Nanobody designs against a bacterial glutaredoxin domain-containing protein

The target is a glutaredoxin domain-containing protein from bacteria: MAETEIVTAEGCVHCENAKKYLNEKGISYTEKPFDKMTDTELGNLVDRLGQDFGNRVGFPIICNTKTNKCVIGNDPAGIDEVVKG

The starting nanobody, numbered sequentially along its chain, is: QVQLVESGGGSVQAGGSLRLSCAASGSISSISMMGWFRQAPGKEREGVAALITSSGRPYYANSVKGRFTVSLDNAKNTVYLQMNSLKPEDTALYYCAALDKRRGGYGFYGGPSYWGQGTQVTVSA

Here is the predicted structure of the unmutated complex.
């Protein structure tokens, strides 16, 4: 079961590029389209982000489900940090 | 198809309290989050507090934690914002907002699906 989740939006180019990056690095991940998330999954996502609620957040959102750390956007350095643990 | 009506705004002195209400009506069964945003003159609109409607689990901006409480009355489809220990910095137009994941932006993080018209809160020194 993959410890890496990527939350995506329809038509999101940065989401596709981030998935390509994860694939090239050989990192397994679970894709979660935002519009299909359950309320439980949404609550878990909000908890994991752990940031000031007032901040705007875009896609993709890449999280390590074991550490609950996340990075927002197509950010290879941040993605590497999150997936490492 | 969702209407949000805010009430409870007003003027208070620093240290005072206000309680905002937001009554939701219409096609509300698909609303997954409700919450409050505010906009002060010359600033961008910012999130204040929200909750997940199915569980009531709340989330807060760091600037209001410990002072504000968001809550939901399911029977009345009304979300509240109890604002205590108010500061002049809390002066803003406060908007109720609702997220329908199927109908709009990318959620509260990407923008709410519905907005109220806003209610003014003014806090004097």
């Amino acid at each position: 079961m993959a410890e890496t989740e990527i939350v995506t939006a329809e038509g999101c180019v940065h989401c596709e590029n981030a998935k390509k990056y994860l694939n090239e690095k050989g990192i397994s991940y679970t894709e979660k389209p935002f519009d299909k998330m359950t309320d439980t999954e949404l609550g878990n996502l909000v908890d994991r982000l752990g940031q000031d609620f007032g901040n705007r957040v875009g896609f993709p959102i890449i999280c390590n489900t074991k550490t609950n750390k996340c990075v927002i956007g197509n950010d290879p350095a941040g993605i590497d940090e999150v997936v490492k643990g | 198809q969702v209407q949000l009506v805010e009430s409870g705004g007003g003027s208070v002195q620093a240290g005072g309290s206000l309680r905002l209400s937001c009554a939701a009506s219409g096609s509300i069964s698909s609303i997954s989050m409700m919450g409050w945003f505010r906009q002060a003159p010359g600033k961008e609109r910012e999130g204040v507090a929200a909750l997940i409607t199915s569980s009531g689990r709340p989330y807060y901006a760091n600037s209001v934690k410990g002072r504000f409480t968001v809550s939901l009355d399911n029977a009345k489809n009304t979300v509240y914002l109890q604002m205590n220990s108010l500061k002049p910095e809390d002066t803003a137009l406060y908007y109720c907002a609702a997220l329908d994941k199927r109908r709009g932006g990318y959620g509260f993080y990407g923008g709410p699906s519905y907005w109220g018209q806003g209610t003014q809160v003014t806090v004097s020194a």

All structures here are computed, and every statement about binding is a prediction from a modelled interface, not a measurement.

The first design makes the replacement F108G in the nanobody's CDR3, and the modelled interface is essentially unchanged. The starting sequence has no reliable placement on the target, so there are no earlier contacts to compare. G108 only grazes target V57, G58 and F59. The starting sequence remains the parent sequence.

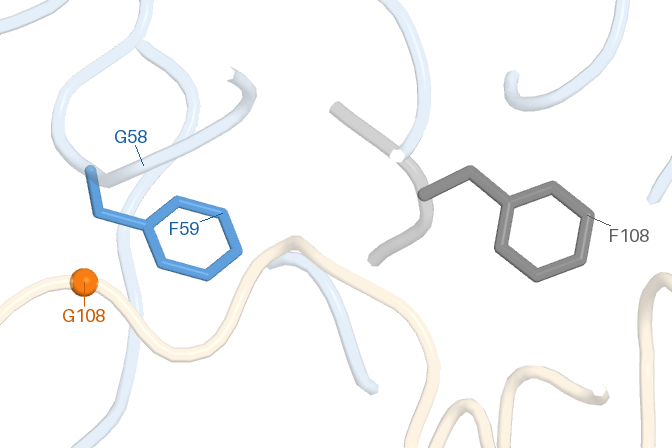
F108G near target G58 and F59, with the old binder overlaid on the new pose, the old side chain gray, the new one orange and target residues blue. These views use one predicted model apiece and draw its polar contacts as dashes; a bond that most other predictions lack is treated as absent in the text.

With Y106L/G111L, both in CDR3, the modelled interface improves. Neither leucine keeps a consistent contact with the target, so direct contacts do not explain the gain. An effect on loop shape is possible, but neither replacement can be credited alone. This design becomes the parent sequence.

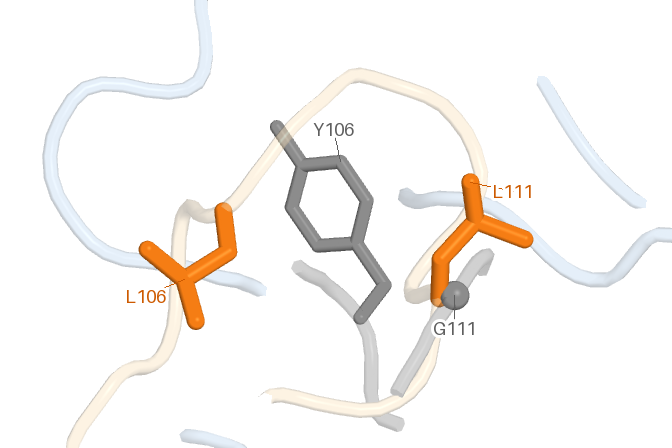
Y106L/G111L, with the old binder overlaid on the new pose and no target residue close enough to draw.

Adding G104P in CDR3 improves the modelled interface. The glycine only brushed target A9, whereas the proline rests against target F34 and F59 in a shifted pose. In the binder's framework, F37 now meets target G54, and N62 lies against target Q51 with a backbone hydrogen bond. Proline probably helps by stiffening the loop and offering a compact nonpolar ring to the aromatic side chains. G104P is carried forward.

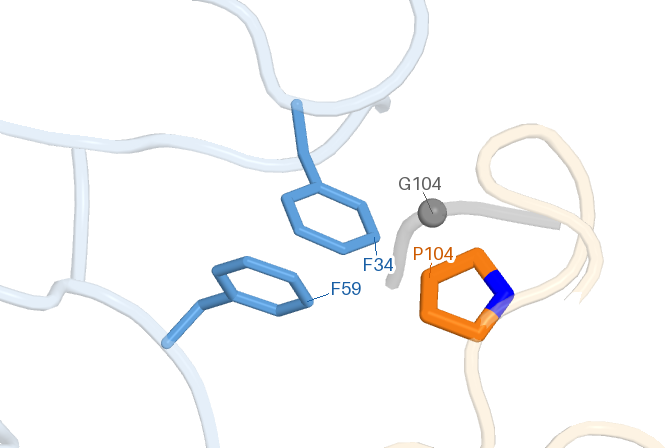
G104P beside target F34 and F59, with the old binder overlaid on the new pose.

When P104E follows, the modelled interface deteriorates. The glutamate gives up the proline's contacts with target F34 and F59 and finds no lasting partner. Binder F108 gains contact with target F53, but binder F37 leaves target G54, binder R57 leaves target G43, and the backbone hydrogen bond between binder N62 and target Q51 disappears. A flexible, charged side chain seems poorly suited to this aromatic patch, and proline stays.

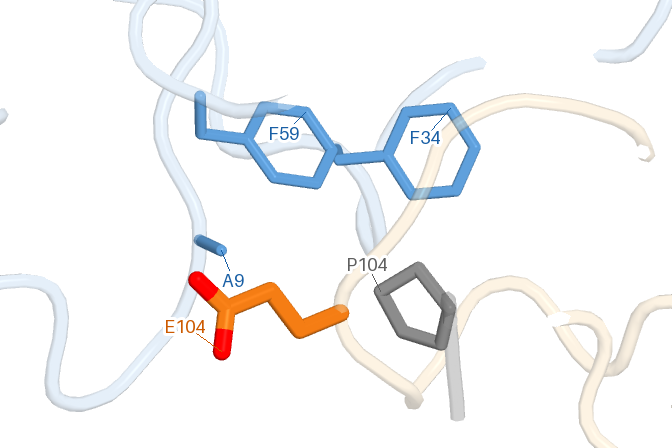
P104E with target A9, F34 and F59.

The CDR2 pair I52N/S54R makes the modelled interface deteriorate sharply. In the parent sequence, binder I52 lies against target D39 and L42, and binder S54 hydrogen bonds to that aspartate. The new design cannot be placed with confidence. Asparagine may sacrifice nonpolar contact, and arginine may be too long for the serine's place despite its complementary charge, but their effects cannot be separated. Both are dropped.

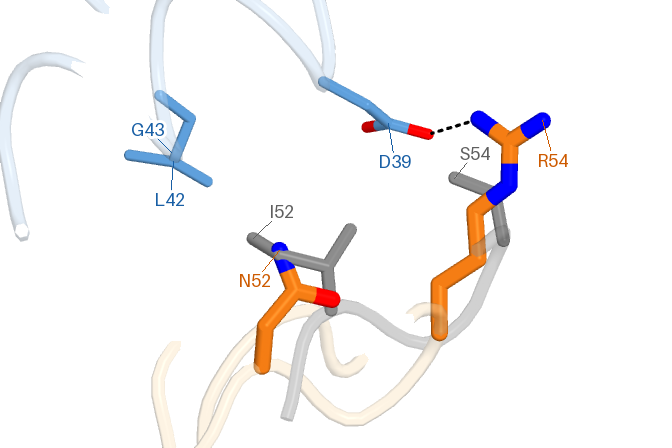
I52N/S54R with target D39, L42 and G43.

K101R in CDR3 leaves the modelled interface about level. The lysine touches target F34 and L42, hydrogen bonds to the backbone of target M37 and forms a salt bridge with target D39. Arginine keeps all of this except the L42 contact, while adding packing against M37 and a hydrogen bond to the target T38 backbone. Binder R102 loses its packing against target D35. Either long, positive side chain appears to serve, and the parent sequence keeps lysine.

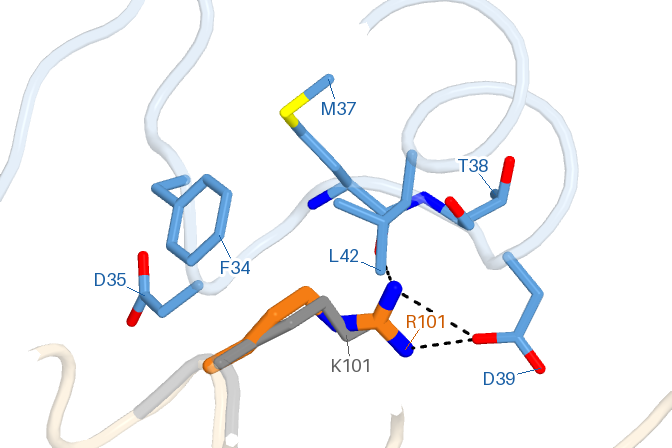
K101R among target F34, D35, M37, T38, D39 and L42.

F108G is now tried on the current parent sequence, and the modelled interface improves greatly. The phenylalanine lay against target R56, while the glycine has no persistent contact. Binder Y109 takes over at R56, and binder R57 gains a hydrogen bond to target N44. These gains come with the loss of packing between binder R102 and target D35 and between binder L106 and target F59, and of a backbone hydrogen bond between binder G110 and target N55. Removing the ring plausibly lets the loop settle differently. The same replacement was neutral in the starting sequence, so its value appears to depend on the earlier changes. It joins the parent sequence.

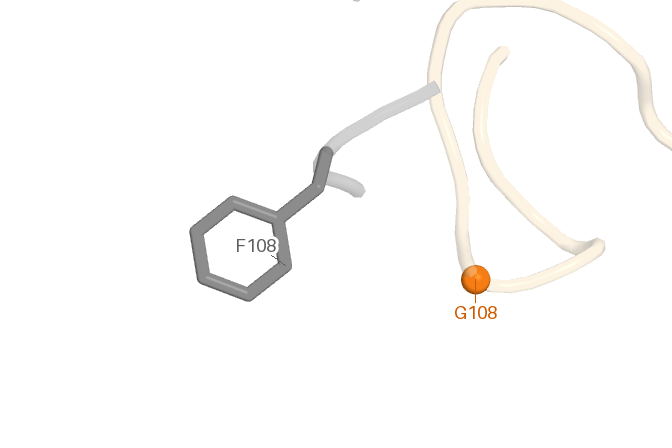
F108G, with the old binder overlaid on the new pose and no target residue near enough to show.

Under R102K/G107Y, both in CDR3, the modelled interface deteriorates markedly. Lysine skims target D35 just as arginine did, and position 107 has no stable contact as either glycine or tyrosine. Binder L106 and L111 gain contacts with target F59 and F34, respectively, but binder Y109 comes away from target R56. The damage may therefore lie in a rearranged loop. Neither replacement is kept.

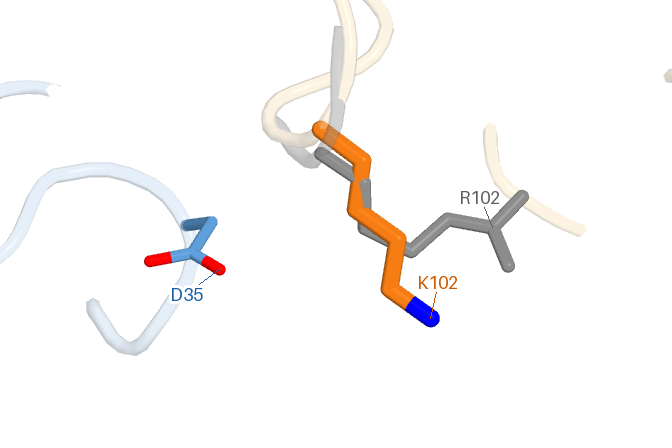
R102K beside target D35.

The next design pairs S30G in CDR1 with G107Y, and the modelled interface deteriorates. Binder position 30 has no regular contact before or after. The tyrosine makes only glancing contact with target H14, and binder L111 gains contact with target F34. These contacts do not account for the decline, and the parent sequence stands.

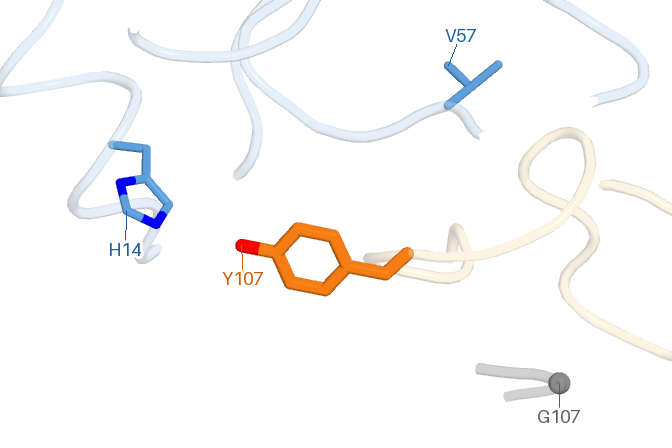
G107Y near target H14 and V57, with the old binder overlaid on the new pose.

With G107Y alone, the modelled interface also deteriorates. Neither residue engages the target consistently, so contacts again offer no explanation. The loop may need glycine's backbone freedom, or may lack room for a ring. This replacement could account for some of the loss in the paired designs, and glycine is retained.

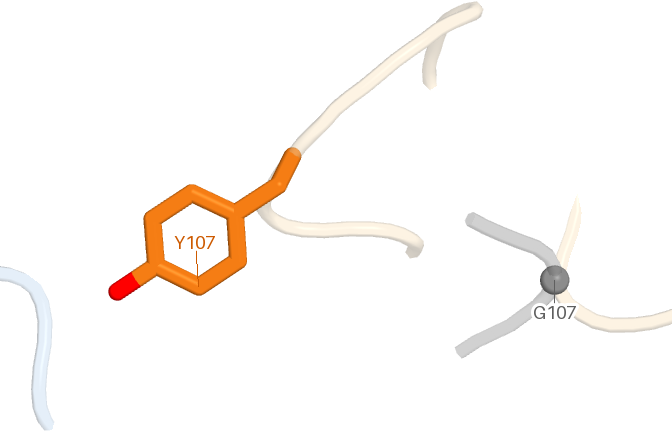
G107Y, with the old binder overlaid on the new pose and no target residue within drawing range.

Y109P in CDR3 brings a large deterioration of the modelled interface. The tyrosine lay against target R56, whereas proline scarcely reaches target N55. Binder G47 gains a backbone hydrogen bond to N55, but binder R57 loses its hydrogen bond to target N44. An aromatic ring is a good partner for arginine's flat, charged end, and proline probably removes that pairing while constraining the backbone. It is not adopted.

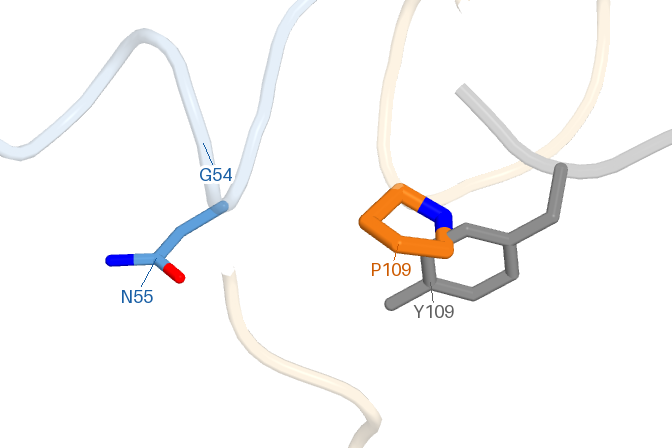
Y109P near target G54 and N55.

Combining the two as G107Y/Y109P, the modelled interface deteriorates relative to the parent sequence, though less severely than with Y109P alone. Y107 has no sustained contact, and P109 only brushes target N55 and R56. Losing the tyrosine's packing against R56 fits the decline, but the contacts do not clearly explain why it is milder. The pair is set aside.

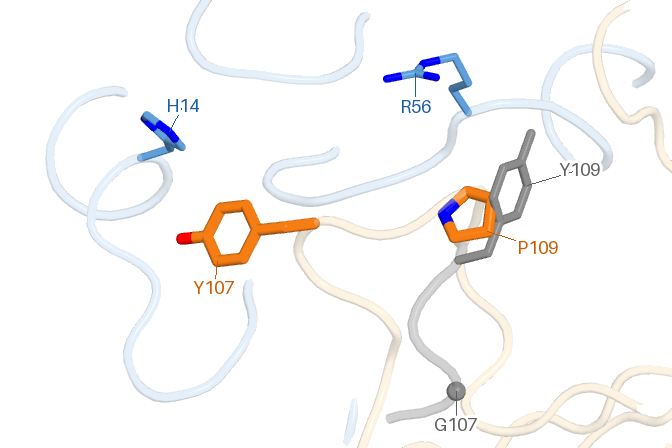
G107Y/Y109P with target H14 and R56.

After Y59V in the binder's CDR2, the modelled interface deteriorates steeply. The tyrosine lay along a target helix at G43 and V46 and hydrogen bonded to the G43 backbone. Valine, shorter and without a hydroxyl, keeps only the V46 contact. Backbone hydrogen bonds between binder G47 and target G54 and between binder N62 and target Q51 also vanish, as does the packing of binder Y109 against target R56. Such widespread losses suggest that Y59 helps seat the whole nanobody, and it stays.

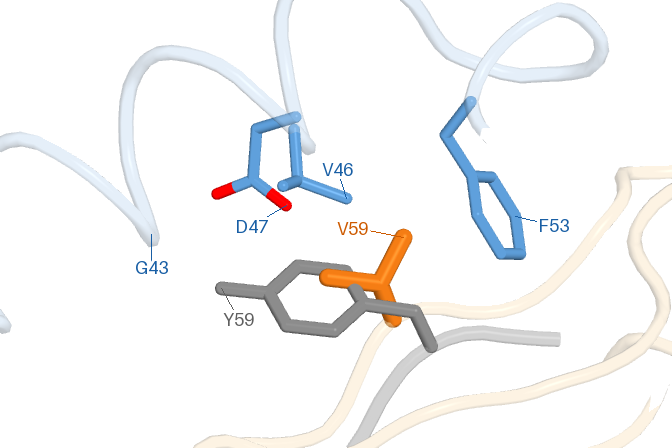
Binder Y59V with target G43, V46, D47 and F53.

P104W causes the modelled interface to deteriorate strongly. Tryptophan lies against target A9 instead of the proline's partners, target F34 and F59. Binder Y59 gains contact with target D47, while binder N62 loses its backbone hydrogen bond to target Q51. Since glycine, glutamate and tryptophan all fare worse than proline, the site seems to favor its compact, rigid shape over hydrophobic bulk. Proline is kept.

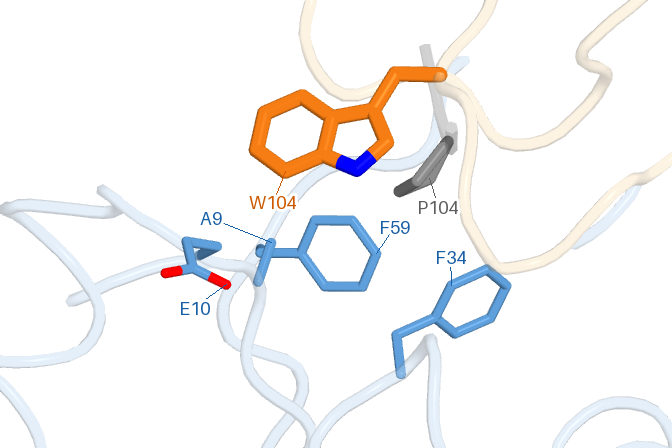
P104W with target A9, E10, F34 and F59.

For L99R in CDR3, the modelled interface deteriorates drastically. The leucine sat against target F34, and with arginine no dependable pose emerges. A long, charged side chain is probably hard to accommodate on this nonpolar surface, so the parent sequence is unchanged.

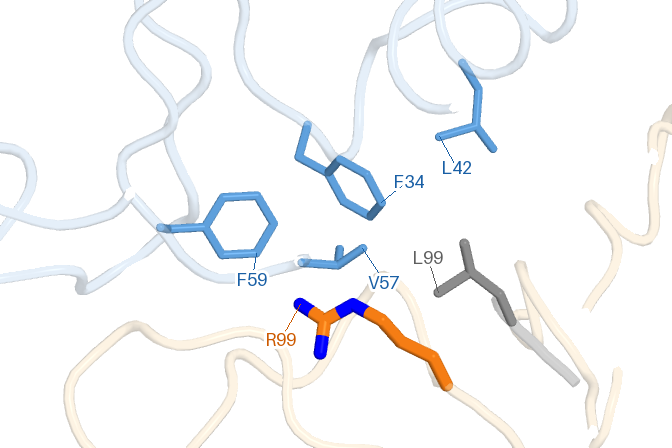
L99R with target F34, L42, V57 and F59.

L99G likewise produces a severe deterioration of the modelled interface. Glycine has no side chain to replace the leucine's contact with target F34, and the binder again lacks a credible placement. Taken with L99R, this suggests that the position needs nonpolar filling, not merely an absence of charge. Leucine remains.

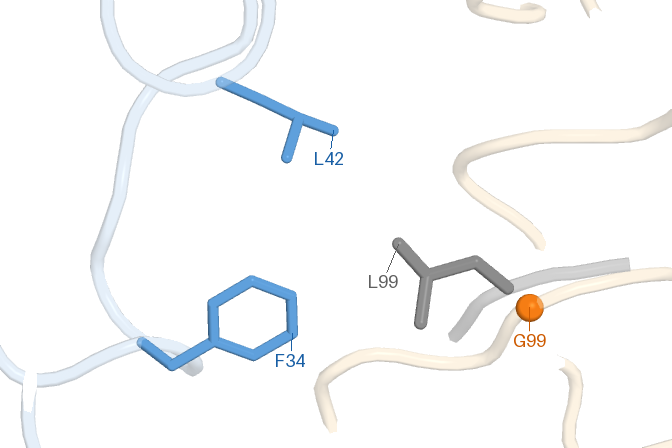
L99G with target F34 and L42.

The best design overall carries G104P/Y106L/F108G/G111L. Its modelled interface is greatly improved over the start, although the prediction is only moderately confident. Its sequence is: QVQLVESGGGSVQAGGSLRLSCAASGSISSISMMGWFRQAPGKEREGVAALITSSGRPYYANSVKGRFTVSLDNAKNTVYLQMNSLKPEDTALYYCAALDKRRPGLGGYGLPSYWGQGTQVTVSA

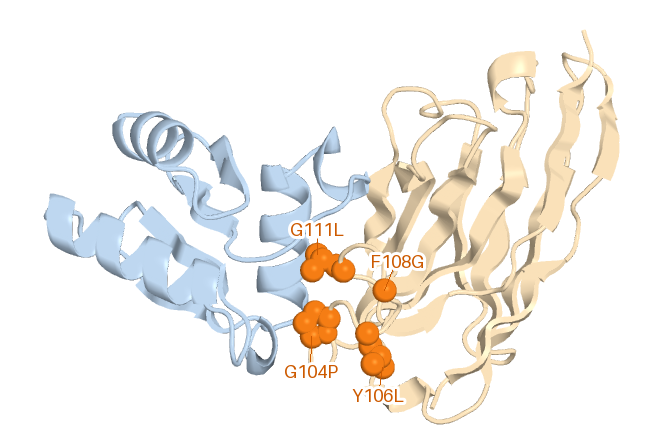
The whole final complex, with the target pale blue, the binder pale orange and side chains that differ from the start as orange spheres.

The predictions favor a binder that covers the target's F34, V57 and F59 with compact nonpolar side chains: L99 against F34, P104 against F34 and F59, and L111 against V57 and F59. Target D39 is best met by a long positive side chain at binder position 101, either lysine or arginine. Binder I52 and S54 also contact D39 and are worth keeping, although they were tested only together.

Along the target's helix, the predictions favor tyrosine at binder position 59, reaching G43 and V46. Several untested residues support this side of the model: binder M33 lies against target L42, V46 and F53, binder R57 hydrogen bonds to target N44 and forms a salt bridge with target D47, and binder G47 and N62 hydrogen bond to target G54 and Q51, respectively. Target R56 is well served by the aromatic Y109, with glycines at binder positions 107 and 108.

The binder changes that the predictions disfavor are charge or an empty space at 99, a charged or bulky residue at 104, shortening Y59 to valine, tyrosine at 107 and proline at 109.